Researcher: The target is a Sel1 repeat family protein from Alphaproteobacteria: MIDSSAYIDALAEAQSTTREDARVISLLEQACEEGDDRATYALAQCSRYGSFGYPLDTQKAHNLTKTLENSNIAEAIFNLARDYDIGHCVRADPKKAFALYMSAALLGDAESCAQVAQYFNRGEIVPLNRKIAKAWKARSKCDEKLIAPPYRRWLS

The starting design is a 65-residue minibinder: MKKKLLTKAELKKELREIFMSISTKSSEELYKEYEEIKERLKSEEQREIAEKFKINLDYMIKALS

In silico complex, binder last:
């Protein structure tokens, strides 16, 4: 929804051969405060990996990612689903994990499509359905450009 | 007045419910439910979500046919 110019400036700085890490982080923080979900996800990933000198803090990465649950950032929703699936930073909750994987898959996230397929092959949270599982697995093998815009570790 | 508009969370829930019925409803019924949801969208962000769902719905219906 919100399209912060600070986010665009952060991306340009990060790609510059003369980049200043502190400026990248300052611009991302400004864009995040302005409500640009892309910046919130970028900061979450900086927290997860310690990019641009940002403090490595997996709990902060989880908390920022959680604020994106209802966003269009499919990769963030996938990461949140993984946290609930394996109990990282939260108590494991496979029902919530499946709902989040489905949300990200419906936005076109390939890894989430693969996880949805696995749930239908296991029959754990949903009734076993091999035909649906096969279809989701095939969907997961599509090129990422065809499924969803990547919000990958764009800084790593 | 107008039909009740959806929040983003409600939209995602209703789209998931269409998909969860994909093996028990006809493609005509599934597409009708999708079109009814489209009438309740209020933002460009919601339209983008619905468009991505439609791509997946088309794919899954073809894959299951």
């Amino acid at each position: 929804m919100i399209d912060s110019s600070a986010y665009i400036d952060a991306l340009a700085e990060a790609q510059s051969t003369t980049r200043e890490d502190a400026r990248v982080i300052s611009l991302l923080e400004q864009a995040c405060e302005e409500g640009d979900d892309r910046a919130t996800y970028a900061l979450a990933q900086c927290s997860r990996y310690g990019s641009f000198g940002y403090p490595l803090d997996t709990q902060k990465a989880h908390n920022l990612t959680k604020t994106l649950e209802n966003s269009n950032i499919a990769e963030a929703i996938f990461n949140l689903a993984r946290d609930y699936d394996i109990g990282h930073c939260v108590r494991a909750d496979p029902k919530k994990a499946f709902a989040l994987y489905m949300s990200a898959a419906l936005l076109g996230d390939a890894e989430s499509c693969a996880q949805v397929a696995q749930y239908f092959n296991r029959g754990e949270i949903v009734p076993l359905n091999r035909k649906i599982a096969k279809a989701w697995k095939a969907r997961s093998k599509c090129d990422e450009k065809l499924i969803a815009p990547p919000y990958r570790r764009w800084l790593s | 007045m107008k039909k009740k508009l959806l929040t983003k969370a409600e939209l995602k829930k209703e789209l998931r419910e269409i998909f969860m019925s994909i093996s028990t409803k006809s493609s005509e019924e599934l597409y009708k439910e999708y079109e009814e949801i489209k009438e309740r969208l209020k933002s460009e962000e919601q339209r983008e979500i619905a468009e991505k769902f439609k791509i997946n719905l088309d794919y899954m219906i073809k894959a299951l046919s």

How does it sit?

Modeller: Its first and third helices lie against a largely helical surface. Binder Phe19, Met20, Ile49, Phe53 and Met60 cover hydrophobic target residues, including Phe98, Met102, Leu106, Leu107 and Trp136, while polar side chains add hydrogen bonds. Every structure and binding outcome here is computed, not measured.

Researcher: Binder Met20, in helix 1, touches target Phe98 and Phe120, and binder Tyr59, in helix 3, meets target Ala138 and Arg139. Assume M20V+Y59E were introduced. Is binding predicted to drop?

Modeller: Yes, it is predicted to drop. Glu59 forms a salt bridge with Arg139, but the shorter Val20 no longer reaches Phe120. Lost packing may outweigh the new charge pair, though either mutation could be responsible.

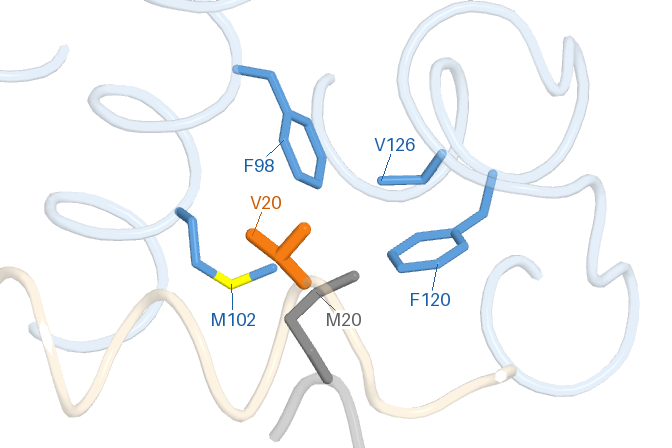
M20V beside target Phe98 and Phe120, with the old side chain gray, the new one orange and target residues blue. In every panel, a dashed line is a polar contact in that particular model; the text follows the consensus of the predictions, so the two can differ.

Researcher: Binder Ser23, in a loop, only grazes target Asn129 and Ile132. Is it true that S23D would leave binding unaffected?

Modeller: No, predicted binding rises. Asp23 hydrogen-bonds to Asn129 and rests against Ile132, probably because its carboxylate reaches an amide that serine's short hydroxyl cannot. This becomes the best design so far.

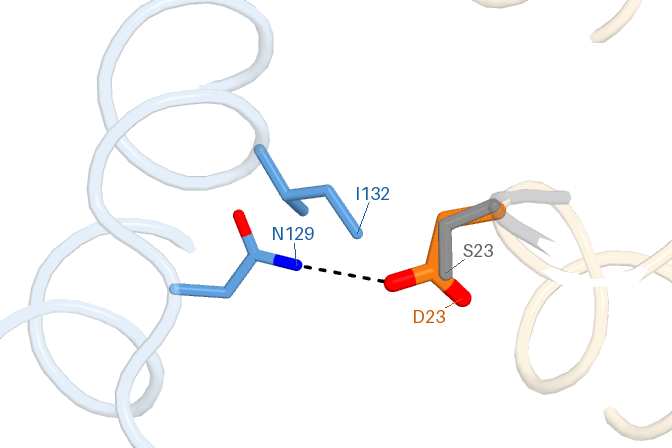
S23D with target Asn129 and Ile132.

Researcher: In binder helix 1, Lys12 touches target Asn70 and hydrogen-bonds to the target's Ser71 backbone, while Arg16 lies against target Ala99 and Met102. After K12E+R16Q, how well does it bind?

Modeller: Far less well, by prediction. Glu12 shifts to target Leu106, and Gln16 keeps only Met102. Elsewhere, binder Met20 leaves target Phe98, and binder Glu48 loses its hydrogen bond to target Asn72. That suggests a wider disturbance, which I can't assign to either mutation alone.

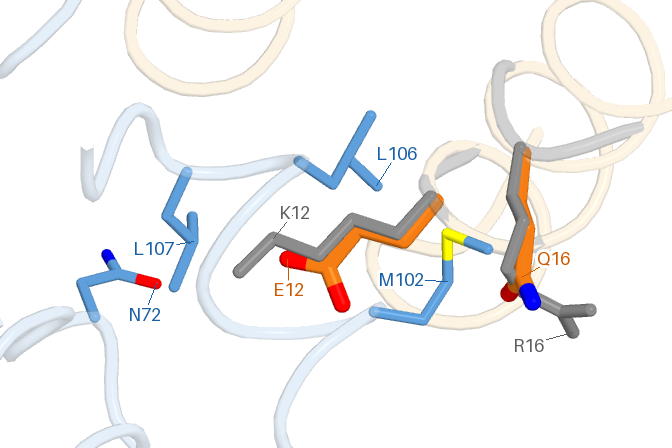
K12E+R16Q near target Asn72, Met102 and Leu106, with the old binder laid onto the new pose.

Researcher: Binder Lys8, in helix 1, now just brushes target Asn70 and Ser71. Binder Glu45, in helix 3, sits near the similarly charged target Asp37. Is K8S+E45L predicted to be the better binder?

Modeller: No, it is predicted to be comparable, so it isn't kept. Ser8 remains marginal, and Leu45 leans on target Asn72. Removing the like-charge pairing brings no net gain, so that repulsion may be mild.

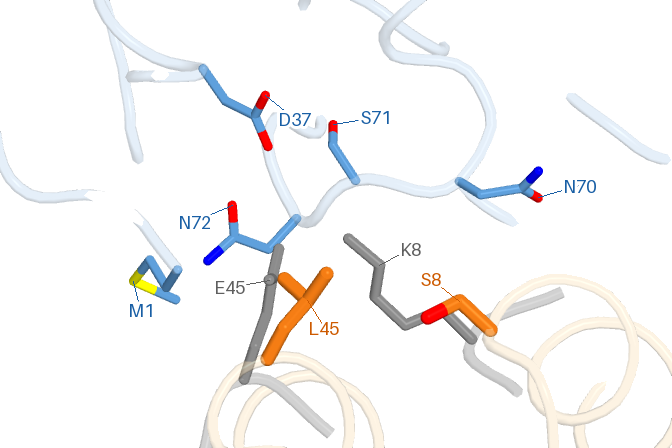
K8S+E45L with target Asp37, Asn70, Ser71 and Asn72.

Researcher: Binder Lys12 still has its contact with target Asn70 and its bond to the Ser71 backbone. Assume K12L were introduced. Is binding predicted to drop?

Modeller: No, it's predicted to rise sharply, and K12L joins S23D in the best design so far. Leu12 gives up the hydrogen bond but stays against Asn70, while binder Glu45 gains a bond to the target's Asn72 backbone. Leucine may be cheaper to shield from water than charged lysine, though the contacts alone don't explain so large a gain.

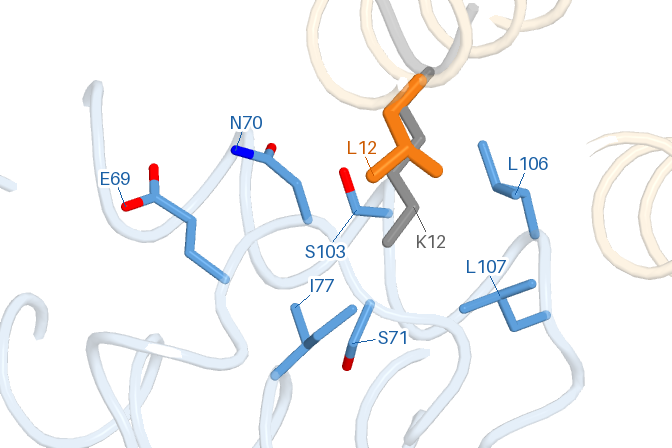
K12L among target Asn70, Ser71, Leu106 and Leu107.

Researcher: Binder Tyr59 now rests against target Arg139 and Cys142. Is it true that Y59W would leave binding unaffected?

Modeller: Yes, predicted binding is essentially unaffected, and tyrosine stays in this round. Trp59 keeps those neighbours and adds target Ala138. Tyrosine's ring probably supplies most of the useful packing already.

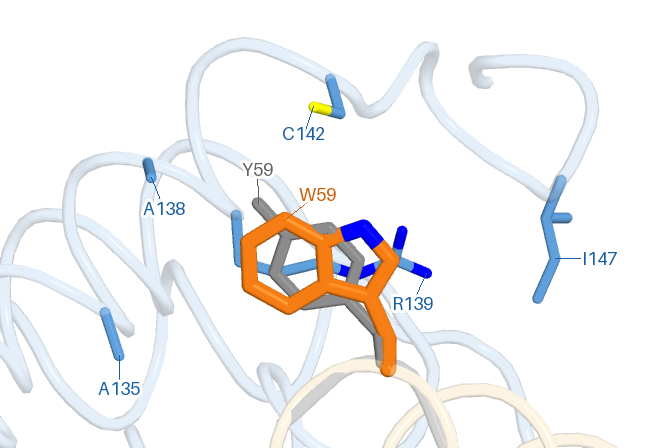
Y59W beside target Ala138, Arg139 and Cys142.

Researcher: In binder helix 3, Ile49 touches target Asn72 and Leu107, and Tyr59 covers target Arg139 and Cys142. After I49V+Y59R, how well does it bind?

Modeller: The prediction is much weaker binding. Val49 keeps only Leu107, binder Glu48 loses its bond to Asn72, and Arg59 brings a positive charge against Arg139. Repulsion and reduced packing are both plausible causes, and this round doesn't separate them.

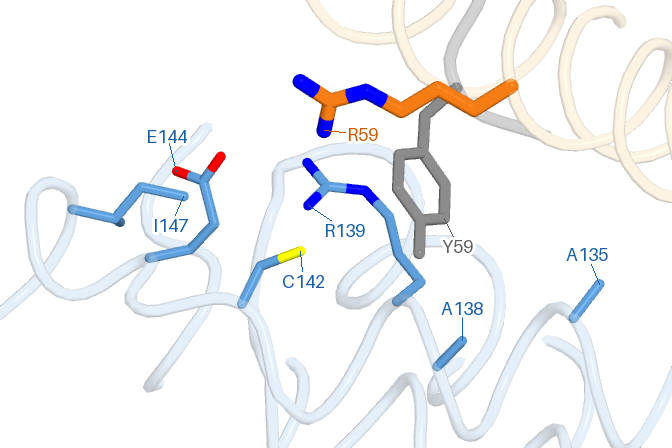
Y59R near target Arg139, Cys142 and Glu144.

Researcher: Y59F removes the hydroxyl from that binder ring against target Arg139 and Cys142. Is this variant predicted to be the better binder?

Modeller: No, it's predicted to be comparable and isn't carried forward. Phe59 meets target Ala138, Arg139 and Cys142, and binder Ala63 settles against target Ala135. The hydroxyl seems dispensable, as one might expect if the ring's flat face does the work.

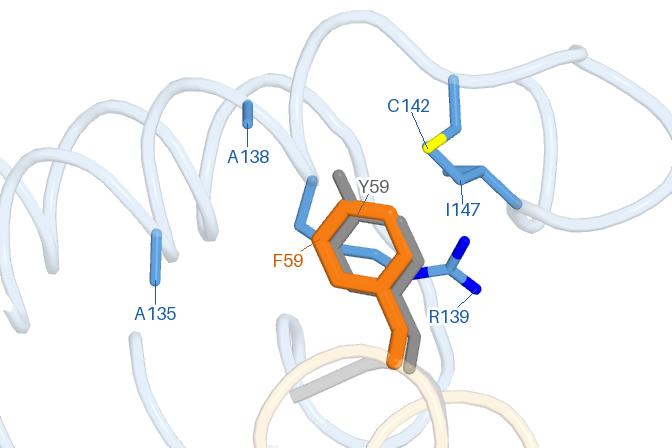
Y59F with target Ala135, Ala138, Arg139 and Cys142.

Researcher: Binder Glu45, still near target Asp37, touches target Asn72 and bonds to its backbone. Assume E45T were introduced. Is binding predicted to drop?

Modeller: No, it's predicted to stay level, so glutamate remains. Thr45 keeps touching Asn72, sheds the charge and hydrogen-bonds to the backbone of target Met1 instead. The exchange appears roughly even.

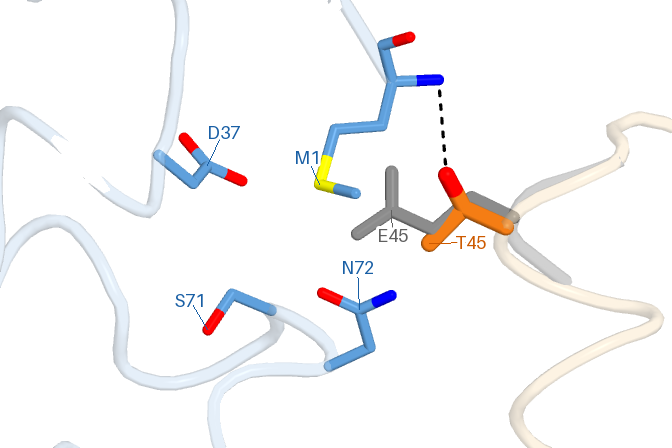
E45T beside target Met1, Asp37 and Asn72.

Researcher: Binder Ile55, in helix 3, lies against target Ile147. Is it true that I55S would leave binding unaffected?

Modeller: No, binding is expected to drop. Ser55 loses Ile147 and only skims target Arg139 and Glu144. Binder Glu45 also loses its bond to the target backbone. A small polar side chain probably can't replace the hydrophobic contact between the isoleucines.

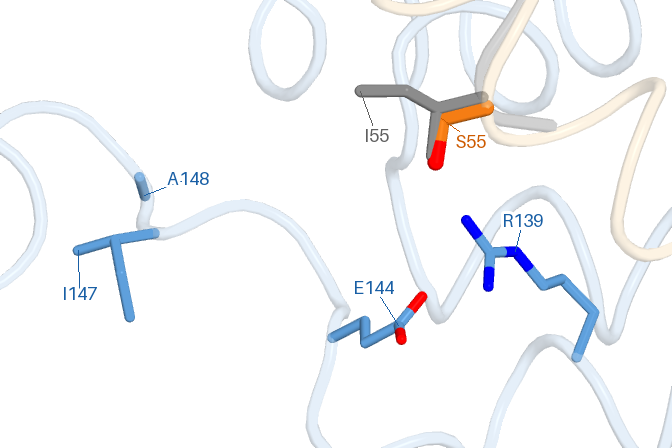
I55S with target Arg139, Glu144 and Ile147.

Researcher: Return to binder Glu45, near target Asp37 and bonded to target Asn72. After E45N, how well does it bind?

Modeller: Less well than before, the prediction says. Asn45 hardly reaches target Met1 or Asn72. Leucine and threonine both kept contact with Asn72 and were tolerated, so that contact may matter more than removing the charge.

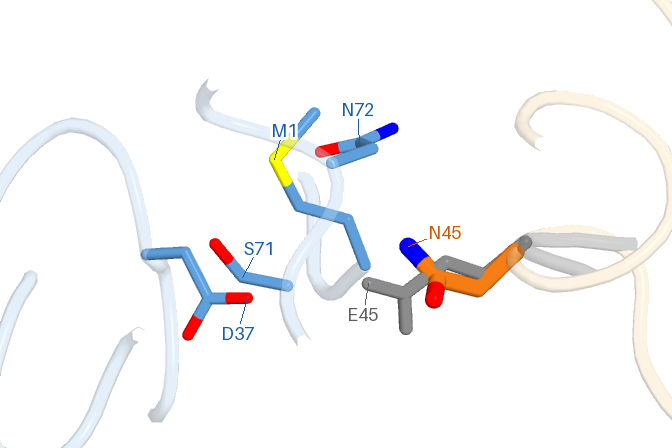
E45N near target Met1, Asp37 and Asn72.

Researcher: Binder Ala9, in helix 1, grazes target Asn70. Binder Leu64, at the end of helix 3, nestles against target Lys131, Ile132 and Ala135, its backbone bonded to Lys131. Is A9D+L64V predicted to be the better binder?

Modeller: No, it's predicted to be worse. Asp9 stays peripheral, while Val64 keeps the backbone bond but loses the packing. Binder Glu45 also lets go of target Asn72. Valine's shorter reach is a plausible cause, although Asp9 may contribute.

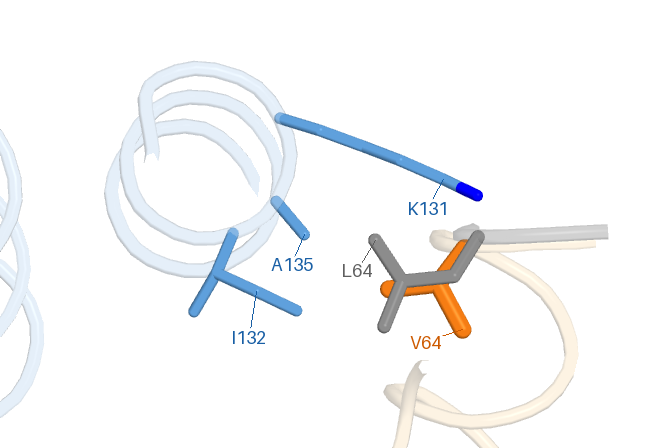
L64V beside target Lys131, Ile132 and Ala135.

Researcher: Binder Asp23 bonds to target Asn129 and touches target Ile132. Assume D23Y were introduced. Is binding predicted to drop?

Modeller: Yes, it's predicted to drop steeply. Tyr23 touches both residues but lacks the hydrogen bond. Binder Leu15 also loses contact with target Leu106, and binder Glu45 its bond to target Asn72. The bulky ring seems a poor substitute for a compact hydrogen-bond acceptor.

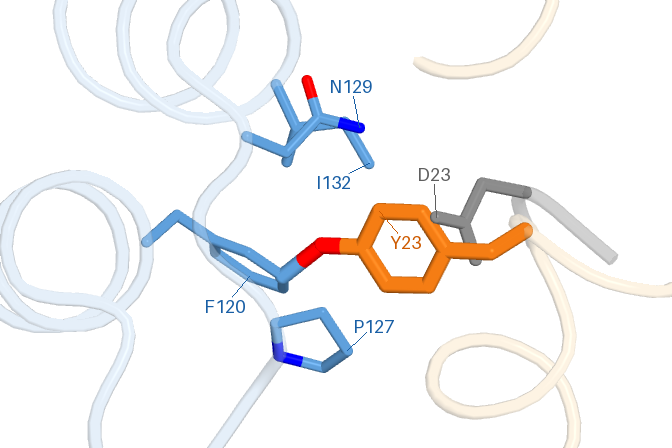
D23Y near target Asn129 and Ile132, with the old binder laid onto the new pose.

Researcher: Is it true that D23V, replacing the same aspartate beside target Asn129 and Ile132, would leave binding unaffected?

Modeller: No, predicted binding falls a long way. Val23 retains only Ile132, and binder Glu45 again loses its bond to the target backbone. Since valine is small, bulk is unlikely to explain both results. The missing Asn129 bond is the likelier common cause.

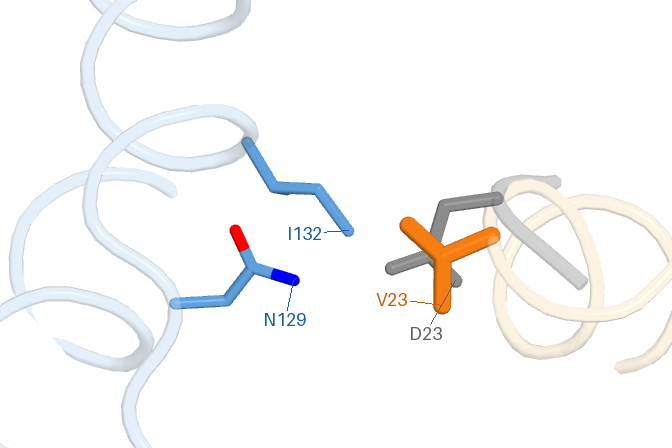
D23V with target Asn129 and Ile132.

Researcher: The best design so far still carries S23D+K12L. Its Phe19, in helix 1, contacts target Met102, Leu106 and Trp136, and its Tyr59 meets target Arg139 and Cys142. Is F19M+Y59W predicted to be the better binder?

Modeller: Yes, it's predicted to be better, and both mutations are kept. Met19 holds the same neighbours, Trp59 adds target Ala138, and binder Arg16 gains contact with Leu106 as binder Leu15 loses it. Y59W alone was neutral, which points to F19M or the combination. Flexible methionine may fit this patch more comfortably than a rigid ring.

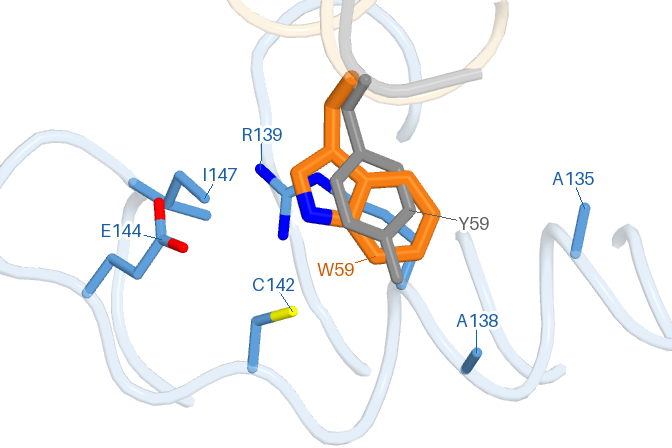
Y59W among target Ala138, Arg139, Cys142 and Ile147.

Researcher: Binder Ala63, in helix 3, scarcely reaches target Ala135. Assume A63F were introduced. Is binding predicted to drop?

Modeller: No, it's predicted to stay level, and alanine is retained. Phe63 spreads over target Lys134, Ala135 and Ala138, but binder Met19 leaves target Met102, and the binder's Leu64 backbone loses its bond to target Lys131. The gains and losses may cancel.

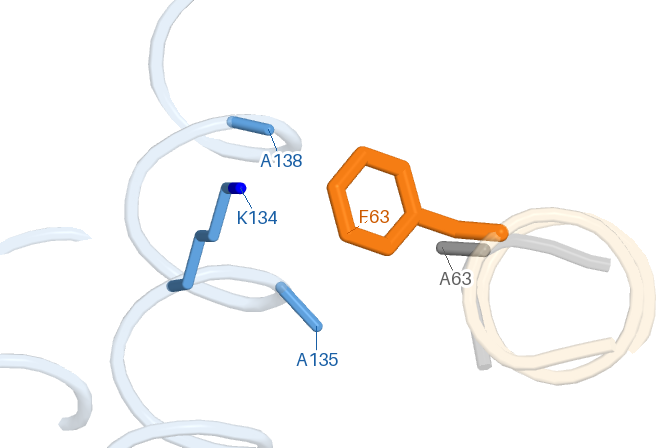
A63F beside target Lys134, Ala135 and Ala138.

Researcher: Which design is best overall?

Modeller: The one carrying K12L+F19M+S23D+Y59W, predicted to bind far better than the start, with a confidently modelled interface: MKKKLLTKAELLKELREIMMSIDTKSSEELYKEYEEIKERLKSEEQREIAEKFKINLDWMIKALS

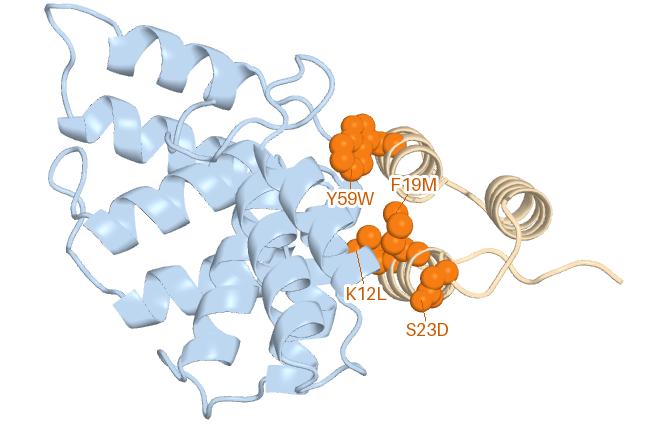
The whole final complex, with the target pale blue, the binder pale orange and side chains that differ from the start as orange spheres.

Researcher: What does this target want from a binder?

Modeller: The predictions favor a hydrophobic face with well-placed polar anchors. On helix 1, that means Leu12 beside target Asn70, with Met19 and Met20 over target Phe98, Met102, Leu106, Phe120 and Trp136. Binder Ile49, Phe53, Ile55, Met60 and Leu64 continue that face along helix 3, though Phe53 and Met60 are supported only by their contacts.

The clearest anchor is binder Asp23, bonded to target Asn129. Binder Arg16, Glu48 and Asn56 add modelled hydrogen bonds to target Ser103, Asn72 and Arg139, respectively. Binder position 59 suits an aromatic ring, and position 45 a side chain that stays against Asn72.

The predictions disfavor tyrosine or valine at 23, serine at 55 and asparagine at 45. Charges at 59, glutamate at 12, glutamine at 16 and valine at 20, 49 or 64 also look risky, but that evidence comes only from paired mutations.